# Shaping an antibody against the PDZ domain of cytohesin-interacting protein

Our target, the PDZ domain of human cytohesin-interacting protein: LVTVEKQDNETFGFEIQSYRPQNQNACSSEMFTLICKIQEDSPAHCAGLQAGDVLANINGVSTEGFTYKQVVDLIRSSGNLLTIETLNGT

Our starting binder, an antibody Fv: VH: EVQLVQSGAEVKKPGSSVKVSCKASGGTFDYSVISWVRQAPGQGLEWMGGILPILDITNYAQKFQGRVTITADESTSTAYMELSSLRSEDTAVYYCARQKSINSPIDIWGQGTLVTVSS VL: NFMLTQPHSVSESPGKTVTISCTRSSGSIGINYVYWYQQRPGSAPTTVIYRNSKRPSGVPDRFSGSIDSSSNSASLTISGLKTEDEADYYCQSRGLEPLALVFGGGTKLTVL

A model of the two together, with the target as the first chain:
């Protein structure tokens, strides 16, 4: 569980992408959210988020199956604090 | 200027339902969280449930699960709370409350709607 | 889920300092922001502290908020008490479920 806190006029400092695992259930596959970039010295960097982390939950809301836009909307609705559950990549 | 204006006071019989409206004027509705918080006479604040309209996410306190329904109409910037199977202990002032975001304080409270449940 | 426990009432004389505690029953008090609301009789609550220790515009600097990890609690401190401070005070934190809010039981402050 990672908490990222920012000031009003700064960003959290991470970028995300959606991905769908290449699997036997390709036609139905759940979308997952991956951190693809961490800005150095950003709130996200200082909080210990890493590129490759899979976002599972933001502020108590599960992100499994969310589109890119839905995750962005959730982050926009979160104000200056994100409480994030991640799944570490291999 | 942002305000939350609620529908008027209601007197209800046990076993009936009540639906209270909460119209937001000004400001952003879609990305805000709208919560319903009630206060029985002489008692504290009790969260009933909330909605995040942009994602159409709702959740309810377990105590009210099955009796409360919260909805939002983005086109009119109006949230609704319906409480069914009313009992005398549901007599309270019902507030709608706005947070600019999930982790913000409640910065706007509606004026409150008194619901009286009596036989 | 967790509870936030406040004393039922506190009282103190004008000009003095009072502290209202808000103790979290499980999980760390610091995982989410703590907010404080003031409610005068017949009125909706208003925010006096947000993000643990910050004051909204218009709230006097004699109101302050703090977090104590060792007691797993938050505190609202009001110095230089005035009779106008007589009100009910509630702490609030975000709950574990989506969108959930957890309020403390409330504290009646009497200024004698």
């Amino acid at each position: 569980l990672v908490t990222v806190e920012k000031q009003d006029n700064e960003t959290f400092g991470f970028e995300i992408q959606s991905y769908r695992p290449q699997n036997q259930n390709a036609c139905s596959s759940e979308m997952f959210t991956l951190i693809c970039k961490i800005q150095e010295d950003s709130p996200a960097h200082c909080a210990g988020l890493q590129a490759g982390d899979v976002l599972a939950n933001i502020n108590g809301v599960s992100t499994e199956g969310f589109t890119y836009k839905q995750v962005v909307d959730l982050i926009r609705s979160s104000g200056n604090l994100l409480t994030i559950e991640t799944l570490n990549g291999t | 200027e942002v305000q939350l204006v609620q529908s008027g006071a209601e007197v209800k019989k046990p076993g009936s339902s009540v639906k209270v409206s909460c119209k937001a004027s000004g400001g952003t509705f879609d990305y805000s969280v709208i919560s319903w918080v009630r206060q029985a006479p002489g008692q504290g604040l009790e969260w009933m449930g909330g909605i995040l309209p942009i994602l159409d996410i709702t959740n309810y306190a377990q105590k009210f699960q099955g009796r409360v329904t919260i909805t939002a109409d983005e086109s009119t910037s109006t949230a609704y709370m319906e409480l069914s199977s009313l009992r005398s202990e549901d007599t309270a002032v019902y507030y709608c409350a706005r947070q600019k975001s999930i982790n913000s304080p409640i910065d706007i409270w509606g004026q409150g709607t008194l619901v009286t449940v009596s036989s | 889920n967790f509870m936030l426990t406040q004393p039922h009432s506190v009282s103190e004389s004008p000009g003095k300092t009072v502290t209202i505690s808000c103790t979290r029953s499980s999980g760390s008090i610091g995982i989410n922001y703590v907010y404080w609301y003031q409610q005068r009789p017949g009125s909706a609550p208003t925010t006096v502290i947000y993000r643990n220790s910050k004051r909204p515009s218009g709230v006097p600097d004699r109101f302050s908020g703090s977090i104590d990890s060792s007691s797993n609690s938050a505190s609202l401190t009001i110095s230089g008490l005035k009779t106008e401070d007589e009100a009910d005070y509630y702490c609030q934190s975000r709950g574990l479920e989506p969108l959930a809010l957890v309020f403390g039981g409330g504290t009646k402050l009497t200024v004698l």

Let's begin with the site. A target helix presents Q70, D73, L74, R76, S77 and S78, then leads through G79 to L81. Nearby lie a loop carrying N59, G60 and V61, and an acidic patch at E5 and D8. Target residues have no prefix, while H: and L: mark the antibody's heavy and light chains, each numbered sequentially.

At the start, H:Y31 in CDR-H1 and H:L52, H:I54 and H:L55 in CDR-H2 cover the helix, and CDR-H3 meets its end. The light chain reaches the N59 loop and the acidic patch, where L:R51 forms salt bridges.

Keep in mind that every structure and outcome here is a computed prediction, and real binding may differ.

## CDR-H3 and the end of the helix

We start with H:S101->G, which ranks far lower than the starting design. This CDR-H3 serine rests against S77 and S78 and hydrogen bonds to the backbone of G79. With glycine, the model cannot place the antibody reliably. Losing the side chain and making the loop more flexible are both plausible causes. We keep the serine.

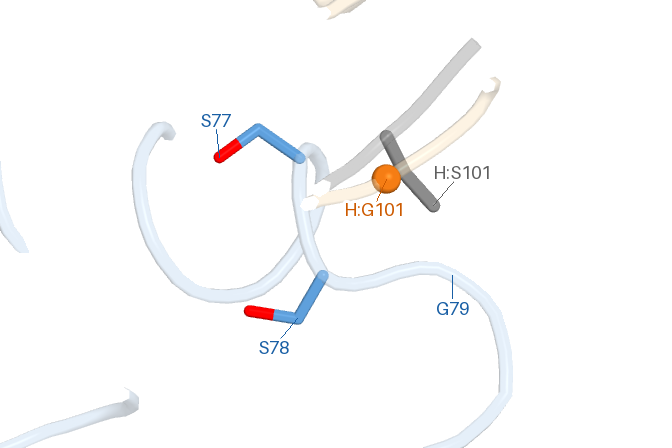
H:S101->G beside S77, S78 and G79, with the old side chain in gray, the new residue in orange and the target in blue. Dashes in these pictures mark polar contacts in a single prediction; a bond that most other predictions lack is treated as absent in the text.

Next door, H:I102->L/H:N103->K is strongly disfavored by the calculation. Originally, H:I102 touches N59 and makes a main-chain hydrogen bond with S77, while H:N103 hydrogen bonds to N59 and the backbones of S78 and L81. The variant has no dependable pose. A long, charged lysine may be a poor substitute for that compact amide, but we cannot separate its effect from the leucine's.

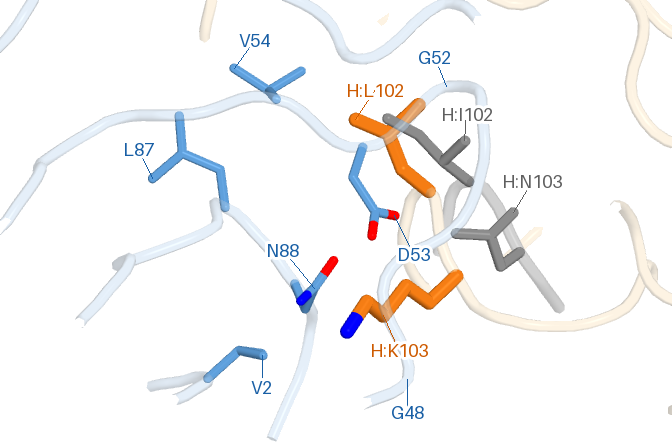
H:I102->L/H:N103->K, with the old binder laid onto the new pose, near target residues including G52, D53, V54 and L87.

The variant H:I54->K/H:S101->Q also scores far below the start. It replaces the isoleucine lying against D73 and the serine at the helix end. You might expect lysine to pair with D73, but the pose is too uncertain to show that, or to tell us which mutation is responsible.

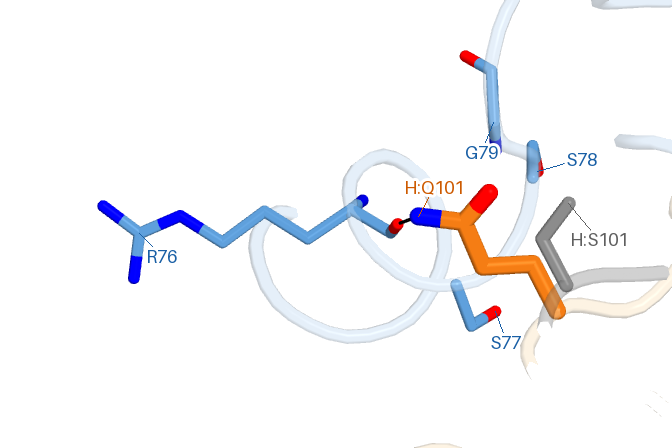
H:S101->Q with target residues R76, S77, S78 and G79.

## CDR-L1 and the acidic patch

On the light chain, L:Y33->N ranks about level with the start. Tyrosine hydrogen bonds to E5 and lies against E5 and L81, whereas the shorter asparagine only grazes L81. Elsewhere, H:S101 loses its bond to G79 and H:I57 gains contact with V61. The contacts do not clearly explain why the losses cost so little. The starting design stays our reference.

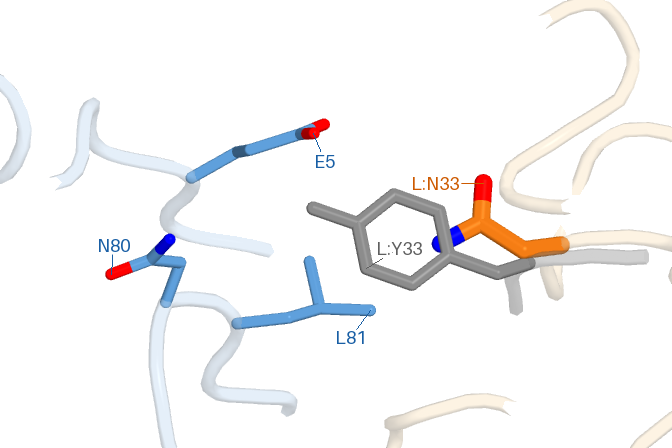
L:Y33->N with target residues E5, N80 and L81.

## CDR-H3 and CDR-L3, from the helix end to the N59 loop

With H:S101->F, predicted affinity is essentially unchanged. The ring covers S77, S78 and G79 but gives up serine's hydrogen bond, and the bonds from H:Y31 to R76 and from H:N103 to L81 disappear too. Added surface contact may roughly offset the lost polar interactions. We don't carry it forward.

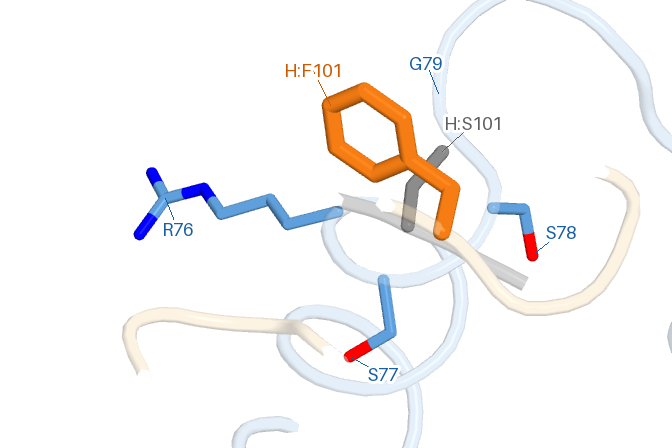
H:S101->F beside the target stretch from R76 to G79.

Now take H:S101->Y/L:P98->A. It ranks far higher than the start and becomes the best design so far. Tyrosine lies across S77, S78 and G79, and its neighbor H:I102 now nestles against S77. In CDR-L3, the proline's contact with G60 gives way to an alanine contact with V61. Notice that phenylalanine covers the same residues without a gain, so a ring alone seems insufficient. The tyrosine hydroxyl, the removal of proline or their combination could matter.

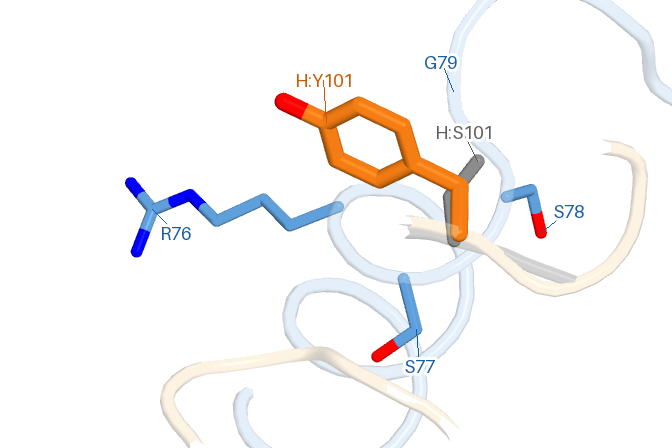
H:S101->Y with target residues R76, S77, S78 and G79.

Adding L:A100->L is predicted to boost binding further, so we keep it as well. Neither side chain at this CDR-L3 position holds a steady contact with the target, although H:I57 gains one with V61. The effect is presumably indirect, perhaps through the larger leucine adjusting how the antibody's loops sit together.

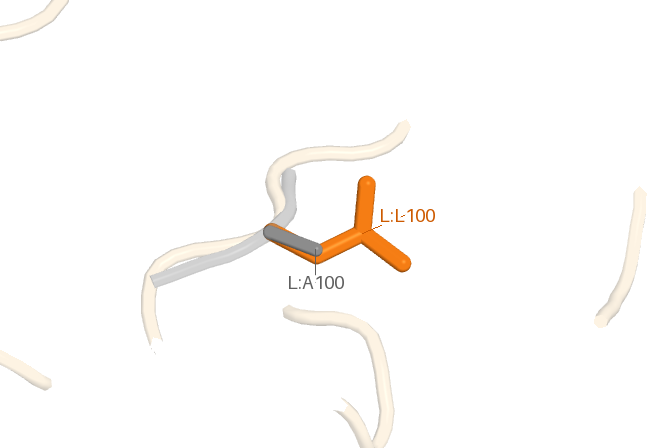
L:A100->L, with no target residue near enough to be drawn.

What about H:Y101->A/L:A98->P? This variant scores far below the best design so far. Alanine at H:101 touches S77 and S78 but misses G79, and H:I102 loses its close fit against S77. The restored proline actually meets G60 and V61 more fully than the alanine it replaces. The result supports keeping H:Y101 and L:A98 together, without telling us their separate worth.

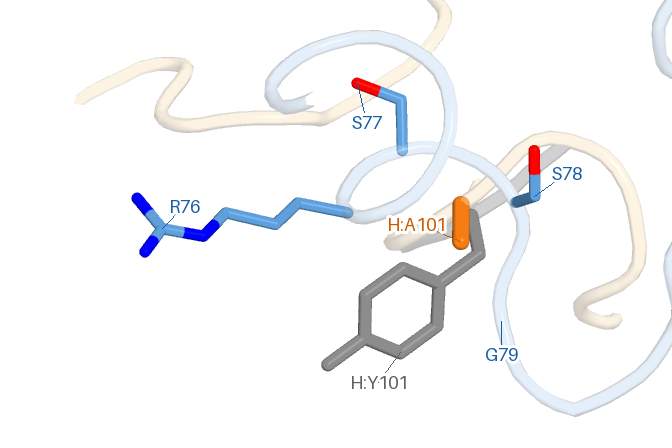
H:Y101->A beside the target stretch from R76 to G79.

Elsewhere in CDR-L3, L:L96->F makes no appreciable difference to the ranking. Leucine and phenylalanine alike only brush G60, so extra bulk seems to have little to work with. H:I57 picks up a contact with F66, while L:Y33 no longer lies against E5. The leucine stays.

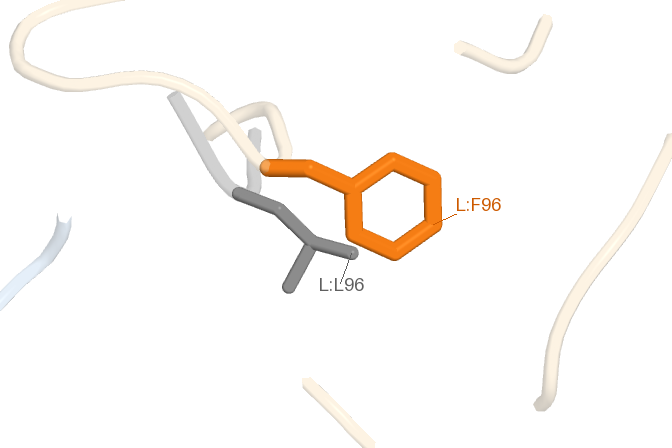
L:L96->F, with no target residue close enough to appear.

Back in CDR-H3, H:N103->T is favored by the calculation and joins the best design so far. Going into this variant, the asparagine touches L81 and hydrogen bonds to its backbone. Threonine still touches L81 but bonds to the backbone of S78, and H:I102 loses contact with N59. So the gain does not come with a richer set of contacts. A short, branched side chain carrying a hydroxyl may simply fit the helix end better.

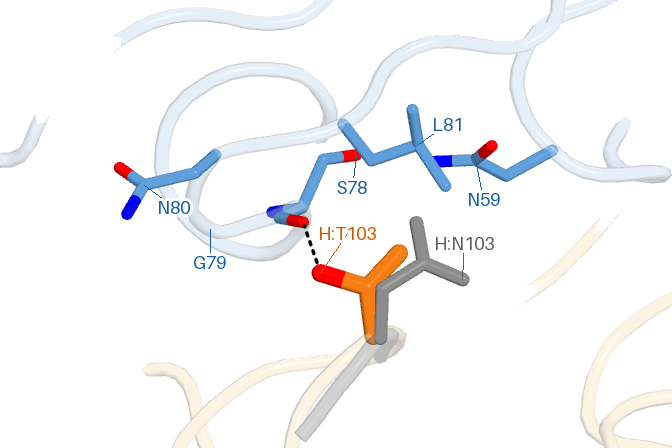
H:N103->T with target residues N59, S78, G79, N80 and L81.

With H:Y101->K, predicted affinity is lower. Lysine keeps the contacts with S77 and G79 and even adds a hydrogen bond to the backbone of R76. H:T103 gains a main-chain bond with S78 and L:R51 reaches N80, while H:I54 loses D73. A flexible, charged chain may cover this surface less well than a rigid tyrosine ring, even with the extra bonds. We keep the tyrosine.

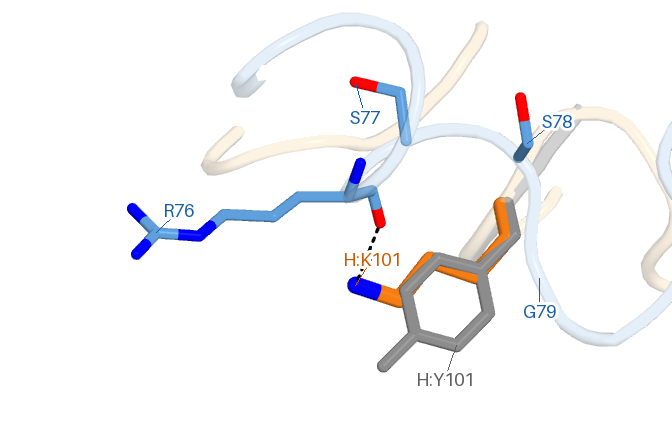
H:Y101->K with target residues R76, S77, S78 and G79.

## CDR-H2 and the face of the helix

The mutation H:L52->H is predicted to diminish binding sharply. Leucine sits against S77, and histidine keeps that contact while adding a hydrogen bond to it. Other contacts appear too, including a bond from H:Y31 to D73, so the contacts alone don't explain the drop. One possibility is that burying a polar ring here costs more than its hydrogen bond returns. Leucine remains.

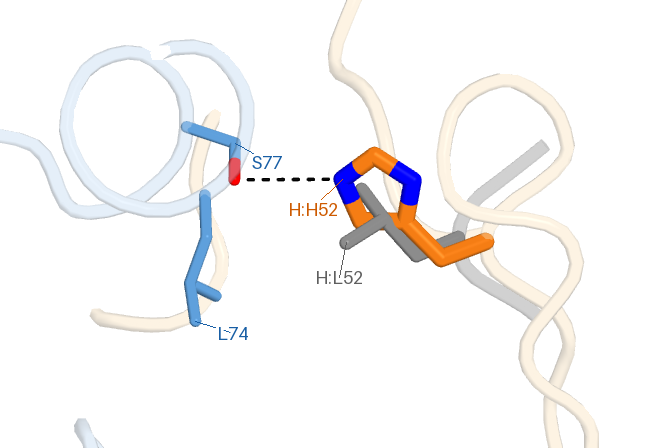
H:L52->H beside target residues L74 and S77.

## The light chain at the N59 loop and E5

The variant L:A98->Q probably ranks lower than the best design so far, though the call is uncertain. Alanine fits against G60 and V61, whereas glutamine keeps only V61. H:Y31 gains a backbone hydrogen bond to S77, but L:Y33 stops lying against E5. A longer, polar side chain may suit this loop less well, and we stay with alanine.

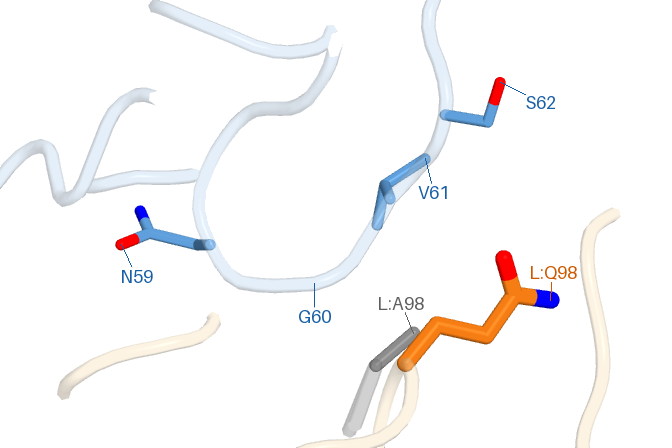
L:A98->Q with target residues N59, G60, V61 and S62.

Consider L:Y33->F/L:R94->V, which the calculation strongly disfavors. The tyrosine hydrogen bonds to E5 and touches L81, and the CDR-L3 arginine lies along N59 and bonds to it. Neither replacement can make those side-chain bonds, and neither stays in touch with the target. H:I57 and L:A98 also lose V61. Since asparagine at L:33 is tolerated in the starting design, we might suspect the loss of arginine, but no variant isolates it. We adopt neither mutation.

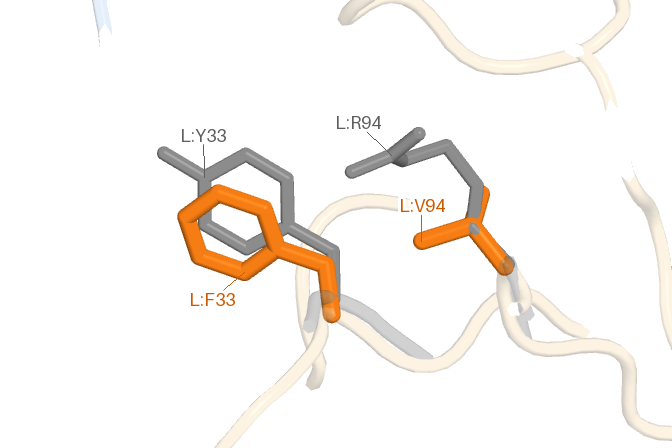
L:Y33->F/L:R94->V, with the old binder laid onto the new pose and no target residue near enough to be drawn.

## The whole interface

The best design overall: VH: EVQLVQSGAEVKKPGSSVKVSCKASGGTFDYSVISWVRQAPGQGLEWMGGILPILDITNYAQKFQGRVTITADESTSTAYMELSSLRSEDTAVYYCARQKYITSPIDIWGQGTLVTVSS VL: NFMLTQPHSVSESPGKTVTISCTRSSGSIGINYVYWYQQRPGSAPTTVIYRNSKRPSGVPDRFSGSIDSSSNSASLTISGLKTEDEADYYCQSRGLEALLLVFGGGTKLTVL

It carries H:S101->Y/H:N103->T/L:P98->A/L:A100->L, ranks far higher than the start, and has a confidently predicted interface.

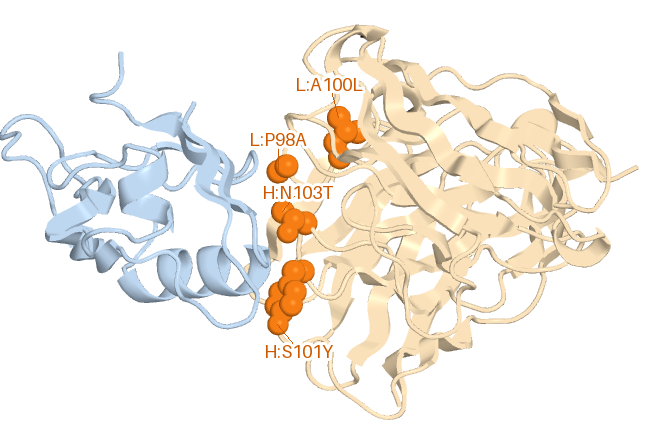
The final complex, with the target in pale blue, the binder in pale orange and the side chains that differ from the start as orange spheres.

So what does this target want from a binder? Along the helix, the predictions favor a largely nonpolar cover, supplied here by H:Y31, H:L52, H:I54 and H:L55. At the helix end, they favor tyrosine at H:101 over S77 and G79, the main chain of H:I102 bonded to S77, and a compact threonine at H:103 that bonds to S78 and touches L81.

Around the N59 loop, the favored design sets a small alanine at L:98 against G60 and V61, with H:I57 alongside and leucine at L:100 apparently helping indirectly. It also keeps polar partners for polar residues: L:R94 for N59, L:Y33 for E5, and the positive L:R51, never varied here, for E5 and D8.

The predictions argue against glycine or lysine at H:101, histidine at H:52, probably glutamine at L:98, and stripping the polar groups from L:33 and L:94 together. They also caution against judging a mutation by its hydrogen bonds alone, because on this helix a variant can gain one and still rank lower.